# Engineering an antibody Fv against a DUF2442 protein

The target was a DUF2442 domain-containing protein from Coriobacteriia.

Target sequence: MFIKDGIAYAGEPVSGVKVIDAKVVNDLSMLVTFSTGETRLFDAAYLTKLPAFESLANRSVFDAFKIDRGVVTWNDGDIDVAPQEMYVKSFKYETVA

Starting Fv, numbered sequentially along each chain: VH: QVQLVQSGAEVKKPGASVKVSCKASGYTSTFYYMNWMRQAPGQGLEWMGMIFSPIGYQTYADKFQGRVTFTLDTSISTAYMELSRLRSDDTAVYYCARLDILIPGRPFEYWGQGTLVTVSS VL: DVVMTQSPLSLPVTLGQPASISCRSSQSLLSKNGNTQLHWYLQKPGQSPQLLIYLASNRASGVPDRFSGSGSGTDFTLKISRVEAEDVGVYYCMQTIQIQPTFGQGTKLEIK

All structures and outcomes below were predicted rather than measured, and real binding may differ.

## Hydrophobic and backbone contacts of the CDR loops

The first variant carried heavy-chain Ile103→Ser, in CDR-H3, where isoleucine made a backbone hydrogen bond to target Asn26. Its predicted affinity fell below that of the starting design. The complex could not be modelled confidently, so contacts offered no explanation.

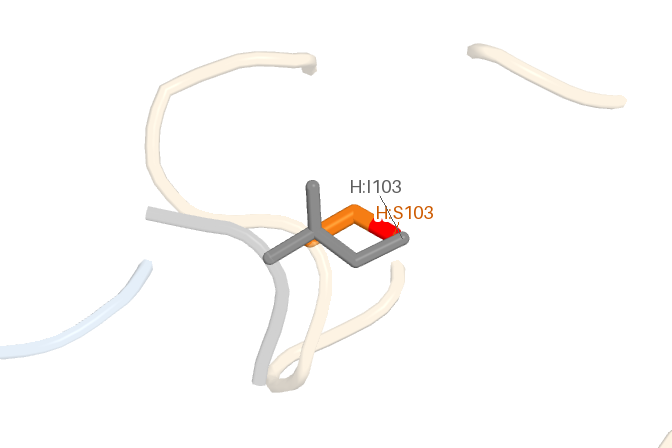
Heavy-chain Ile103→Ser, with the old side chain gray and the new one orange; target residues, blue in close-ups, are too distant to appear here. In every panel, a dashed line is a polar contact in that particular model; some don't hold up in repeat predictions, and the text doesn't count them.

Light-chain Gln98→Met changed a CDR-L3 residue that rested against target Asn58. The prediction was favorable, and this variant became the best design so far. Methionine kept that contact and also reached target Ala57, suggesting that a flexible, nonpolar side chain fitted this surface better than an amide.

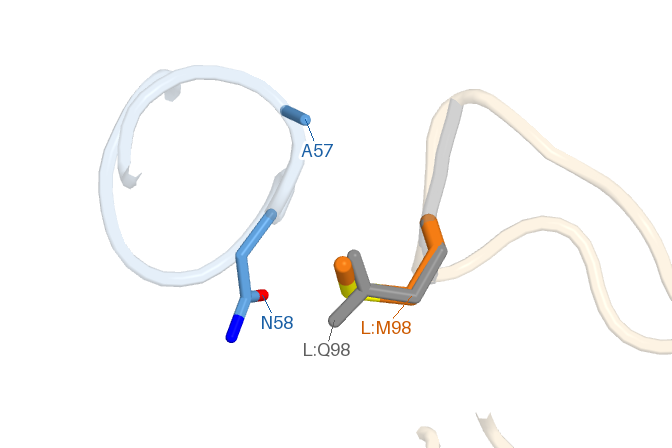
Light-chain Gln98→Met with target Ala57 and Asn58.

Light-chain Gln27→Ser shortened a CDR-L1 residue that only grazed target Asn58. The computed verdict was neutral for binding, so glutamine stayed. Serine made no steady contact, and the original one had probably contributed little.

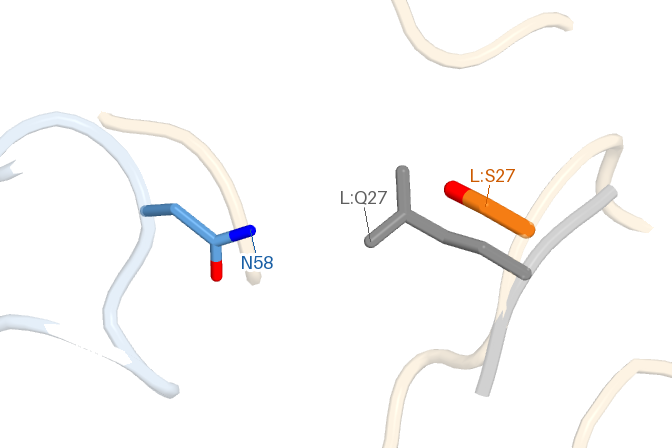
Light-chain Gln27→Ser with target Asn58.

Light-chain Ile99→Phe enlarged a CDR-L3 residue that lay against target Leu28, Ala45 and Ala57 and shared a backbone hydrogen bond with the last. Predicted affinity stayed about level with the best design so far, which kept isoleucine. Phenylalanine preserved these interactions and added target Asp27, while heavy-chain Phe52 lost touch with target Phe91. The site apparently accepted extra bulk without rewarding it.

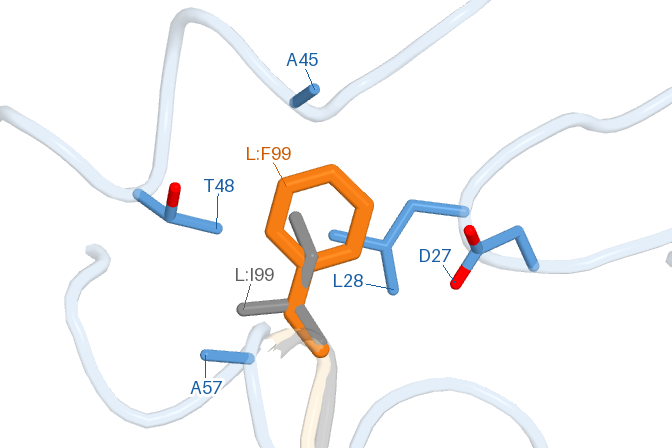
Light-chain Ile99→Phe with target Asp27, Leu28, Ala45, Thr48 and Ala57.

Heavy-chain Ile101→Leu reshaped a CDR-H3 side chain that touched target Leu41. It had no clear effect on modelled binding and was not kept. Leucine leaned on target Asn26 instead, and heavy-chain Tyr33 gained packing against target Asp43, perhaps an even trade.

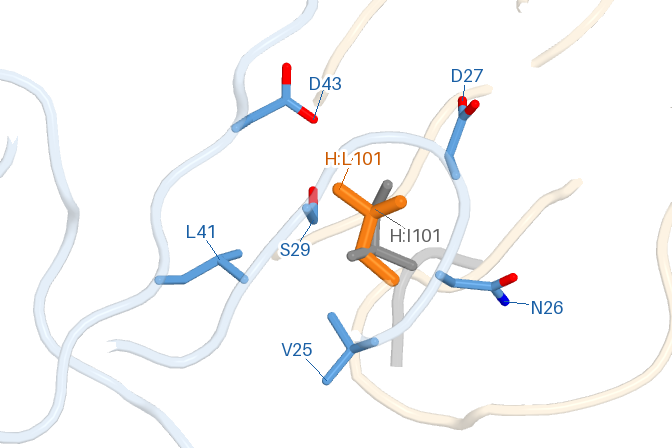
Heavy-chain Ile101→Leu with target Val25, Asn26, Asp27, Ser29, Leu41 and Asp43.

Heavy-chain Pro104→His + light-chain Ser31→Gln altered CDR-H3 and CDR-L1 together. The proline had brushed target Asn26, and the serine target Ser60 and Asp63. The pair was predicted to be neutral, and neither mutation was carried forward. Histidine only skimmed target Val25 and Asn26, glutamine hydrogen-bonded to target Asp63, and heavy-chain Phe52 lost target Phe91. The two mutations' effects could not be separated.

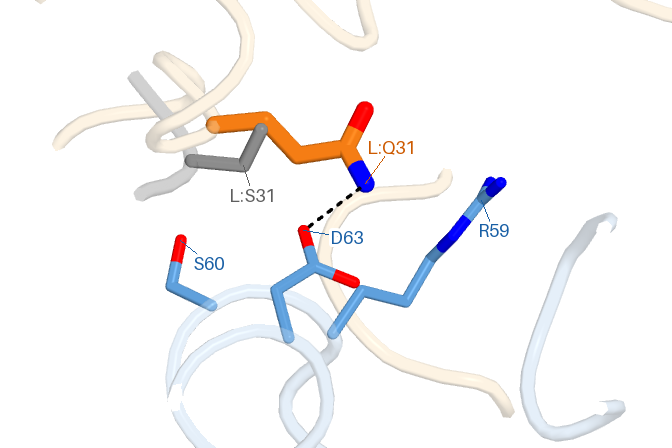
Light-chain Ser31→Gln with target Arg59, Ser60 and Asp63.

## The heavy-chain side of the interface

Heavy-chain Ile101→Pro again replaced the isoleucine touching target Leu41. This variant's expected affinity sank below the best design so far, and no reliable binding geometry emerged. Since leucine had been tolerated, proline's rigid ring or missing backbone NH may have disturbed the loop.

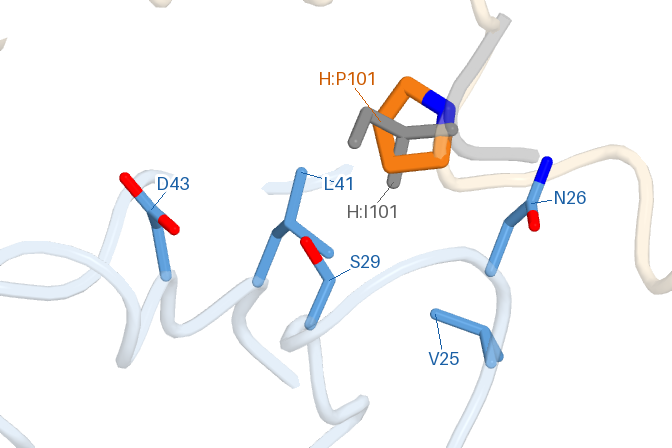
Heavy-chain Ile101→Pro with target Val25, Asn26, Ser29, Leu41 and Asp43.

Heavy-chain Leu99→Ser replaced a CDR-H3 residue that sat against target Asn26. The prediction was strongly unfavorable, and leucine stayed. The model could not place this variant with confidence, but a small polar side chain plausibly removed packing that supported the loop.

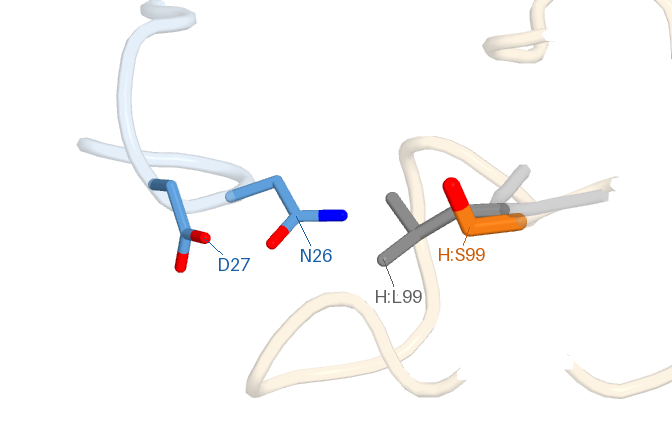
Heavy-chain Leu99→Ser with target Asn26 and Asp27.

Heavy-chain Phe52→Pro removed a CDR-H2 aromatic ring that contacted target Asp43 and Phe91. The mutation was computed to destabilize binding and was dropped. Its contacts were too uncertain to read, leaving lost packing and a distorted backbone as possible causes.

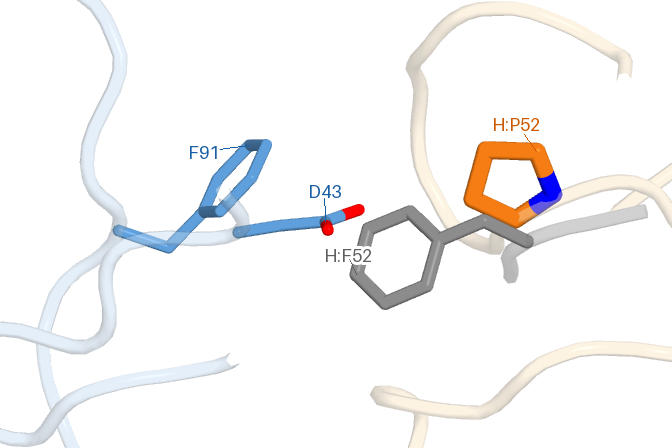
Heavy-chain Phe52→Pro with target Asp43 and Phe91.

Heavy-chain Thr28→Ile changed a CDR-H1 residue in marginal contact with target Val96. Predicted affinity was roughly unchanged, and threonine remained. Isoleucine found no lasting partner, probably because it lay too far out to bury its nonpolar surface.

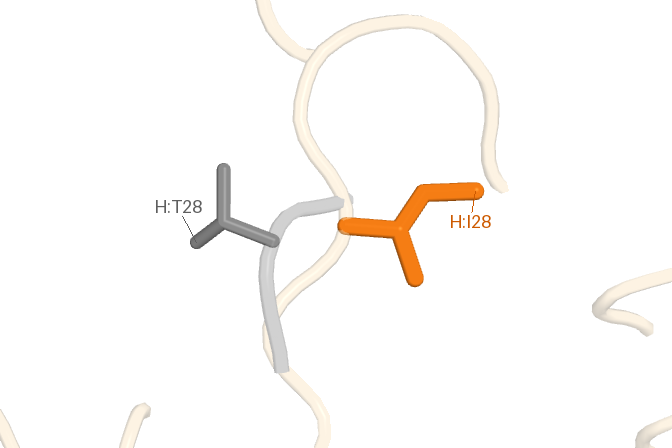
Heavy-chain Thr28→Ile, with the old binder superimposed on the new pose and no target residue near enough to draw.

Heavy-chain Tyr33→Arg replaced a CDR-H1 residue that touched target Asp27 and Ala45 and hydrogen-bonded to target Asp43. The modelled effect was favorable, and arginine joined light-chain Met98 in the best design so far. It formed salt bridges with both aspartates, packed against target Asp27 and hydrogen-bonded to that residue's backbone. Elsewhere, light-chain Ile97 gained packing against target Arg59, while heavy-chain Phe52 lost target Phe91. A positive charge likely suited this acidic patch better than a neutral phenol.

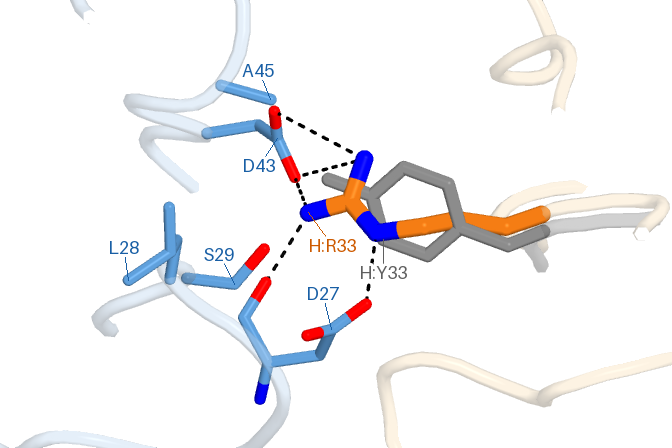
Heavy-chain Tyr33→Arg with target Asp27, Leu28, Ser29, Asp43 and Ala45.

## CDR-H2 and the light-chain loops

Heavy-chain Gln58→Thr + light-chain Pro101→Arg paired mutations in CDR-H2 and CDR-L3. The glutamine had a backbone hydrogen bond to target Lys49, whereas the proline had no steady target contact. Together they were predicted to stabilize binding greatly, and both were carried forward.

Threonine kept the backbone bond, and arginine added a salt bridge to target Asp27. Heavy-chain Ile101 gained a backbone hydrogen bond to target Asn26, and light-chain Gln37 gained packing and a hydrogen bond with target Arg59, although light-chain Ile99 lost target Ala45. Further charge pairing at the acidic patch was a plausible cause, but neither mutation was tested alone.

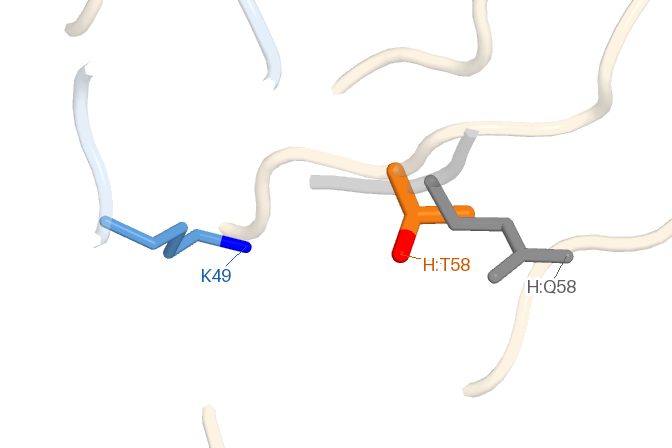
Heavy-chain Gln58→Thr with target Lys49.

Light-chain Gln27→His returned to the glutamine that grazed target Asn58. Expected affinity stayed close to the best design so far, which was retained. Like serine, histidine made no stable contact, suggesting that this position mattered little.

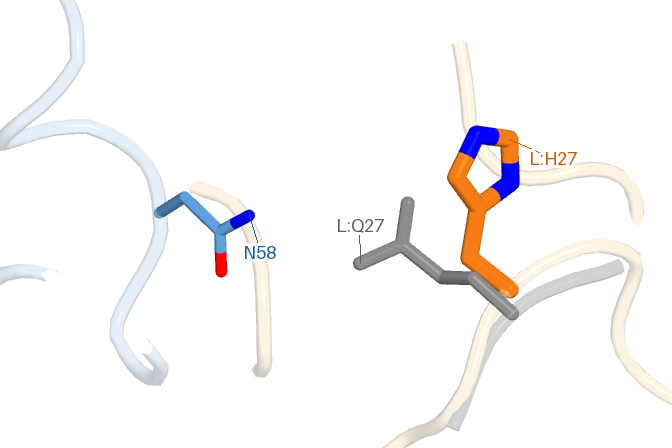
Light-chain Gln27→His with target Asn58.

Light-chain Ile97→Thr changed a CDR-L3 residue that met target Arg59 through both packing and a backbone-to-backbone hydrogen bond. The prediction was favorable, and threonine was adopted. The hydrogen bond survived, but the packing disappeared, as did the contact between light-chain Met98 and target Ala57. Meanwhile, heavy-chain Leu99 reached target Asp27, and light-chain Leu30 gained a backbone hydrogen bond to target Ser60. The smaller, more polar side chain may have let the surrounding loops settle better.

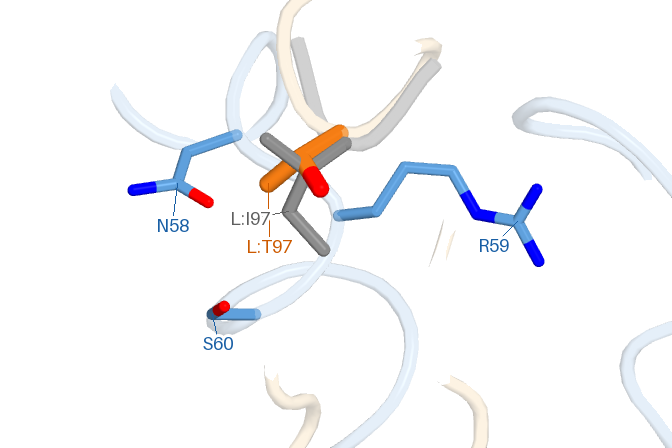
Light-chain Ile97→Thr with target Asn58, Arg59 and Ser60.

Heavy-chain Tyr57→Asp replaced a CDR-H2 ring lying across target Ala45, Tyr46 and Lys49. The computed verdict was neutral, and tyrosine stayed. Aspartate still touched target Tyr46 and formed a salt bridge with target Lys49, which probably offset the lost packing.

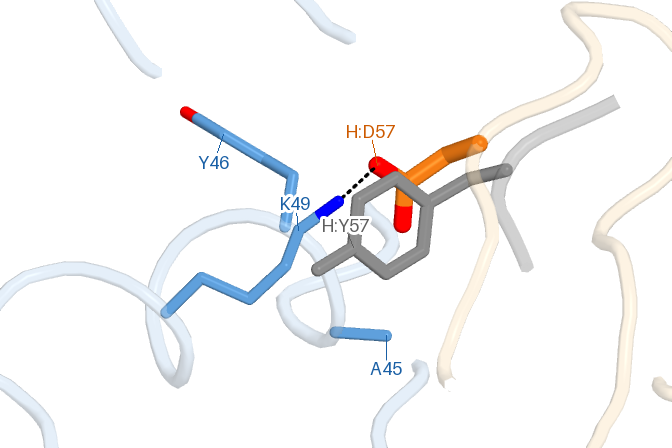
Heavy-chain Tyr57→Asp with target Ala45, Tyr46 and Lys49.

Light-chain Met98→Gly removed the side chain resting on target Asn58. Predicted affinity dropped far below the best design so far. Glycine only brushed target Asp27, Ala57 and Arg59. Light-chain Leu30 lost its bond to target Ser60, and heavy-chain Phe52 shifted from target Asp43 and Phe91 to Ala45. Lost packing and a looser backbone may have unsettled the interface across both chains.

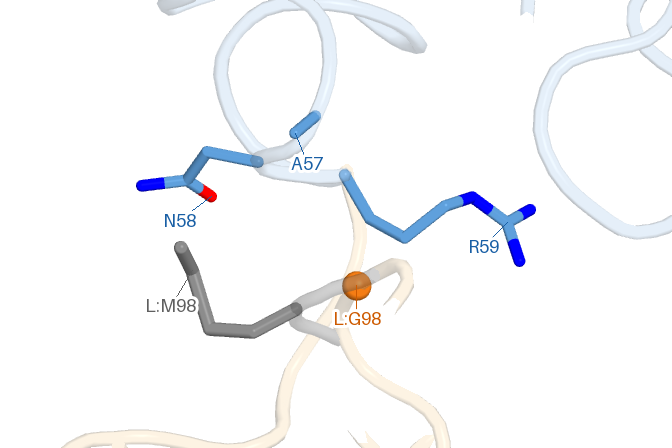
Light-chain Met98→Gly with target Ala57, Asn58 and Arg59.

Heavy-chain Phe52→Gln replaced the ring that by then touched both target Asp43 and Phe91 again. The modelled effect was strongly unfavorable. Glutamine packed against and hydrogen-bonded to target Asp43 but missed target Phe91, and heavy-chain Ile101 lost target Ser29. Other variants had lost the Phe91 contact without penalty, so the ring's bulk probably mattered beyond that contact, consistent with the proline result.

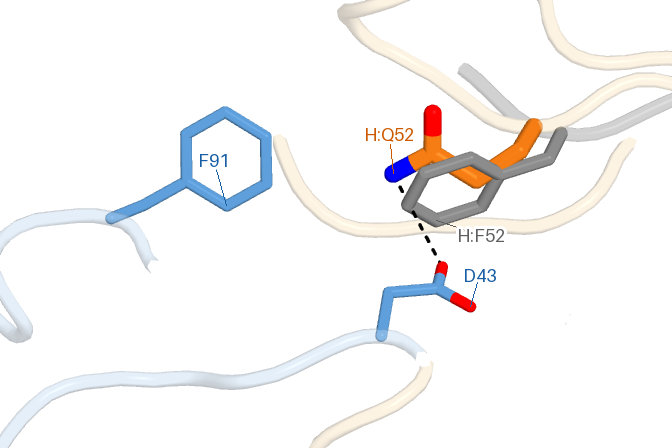
Heavy-chain Phe52→Gln with target Asp43 and Phe91.

## The whole interface

The best design overall combined heavy-chain Tyr33→Arg + Gln58→Thr with light-chain Ile97→Thr + Gln98→Met + Pro101→Arg. It was predicted to bind far better than the start, with a confidently modelled interface.

Final sequence: VH: QVQLVQSGAEVKKPGASVKVSCKASGYTSTFYRMNWMRQAPGQGLEWMGMIFSPIGYTTYADKFQGRVTFTLDTSISTAYMELSRLRSDDTAVYYCARLDILIPGRPFEYWGQGTLVTVSS VL: DVVMTQSPLSLPVTLGQPASISCRSSQSLLSKNGNTQLHWYLQKPGQSPQLLIYLASNRASGVPDRFSGSGSGTDFTLKISRVEAEDVGVYYCMQTTMIQRTFGQGTKLEIK

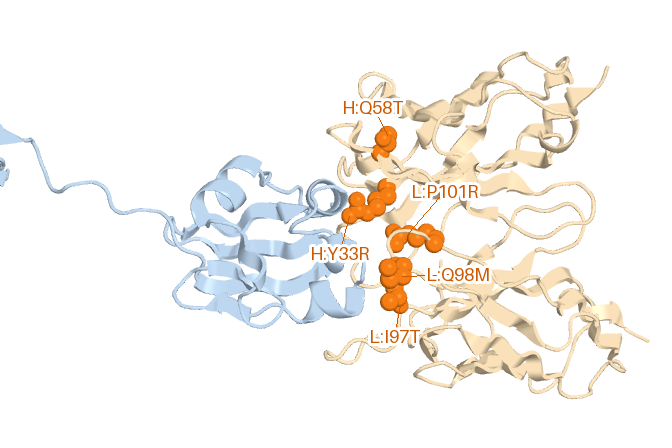
The final complex, with the target pale blue, the binder pale orange and side chains that differ from the start as orange spheres.

The predictions favored positive charge facing the target's acidic patch: arginine at heavy-chain 33 for target Asp27 and Asp43, and probably at light-chain 101 for Asp27, although the latter was tested only alongside heavy-chain Thr58. They also favored an aromatic ring at heavy-chain 52 and aliphatic side chains at heavy-chain 99, 101 and 103, in the loop whose backbone bonded to target Asn26. Along target Ala57 to Arg59, the preferred light-chain residues were a small, polar Thr97, a long, nonpolar Met98 and a hydrophobic isoleucine or phenylalanine at 99.

The mutations tried at light-chain 27 and heavy-chain 28 and 57 made little predicted difference. The substitutions to avoid, according to the predictions, were serine at heavy-chain 99 or 103, proline at heavy-chain 52 or 101, glutamine at heavy-chain 52 and glycine at light-chain 98.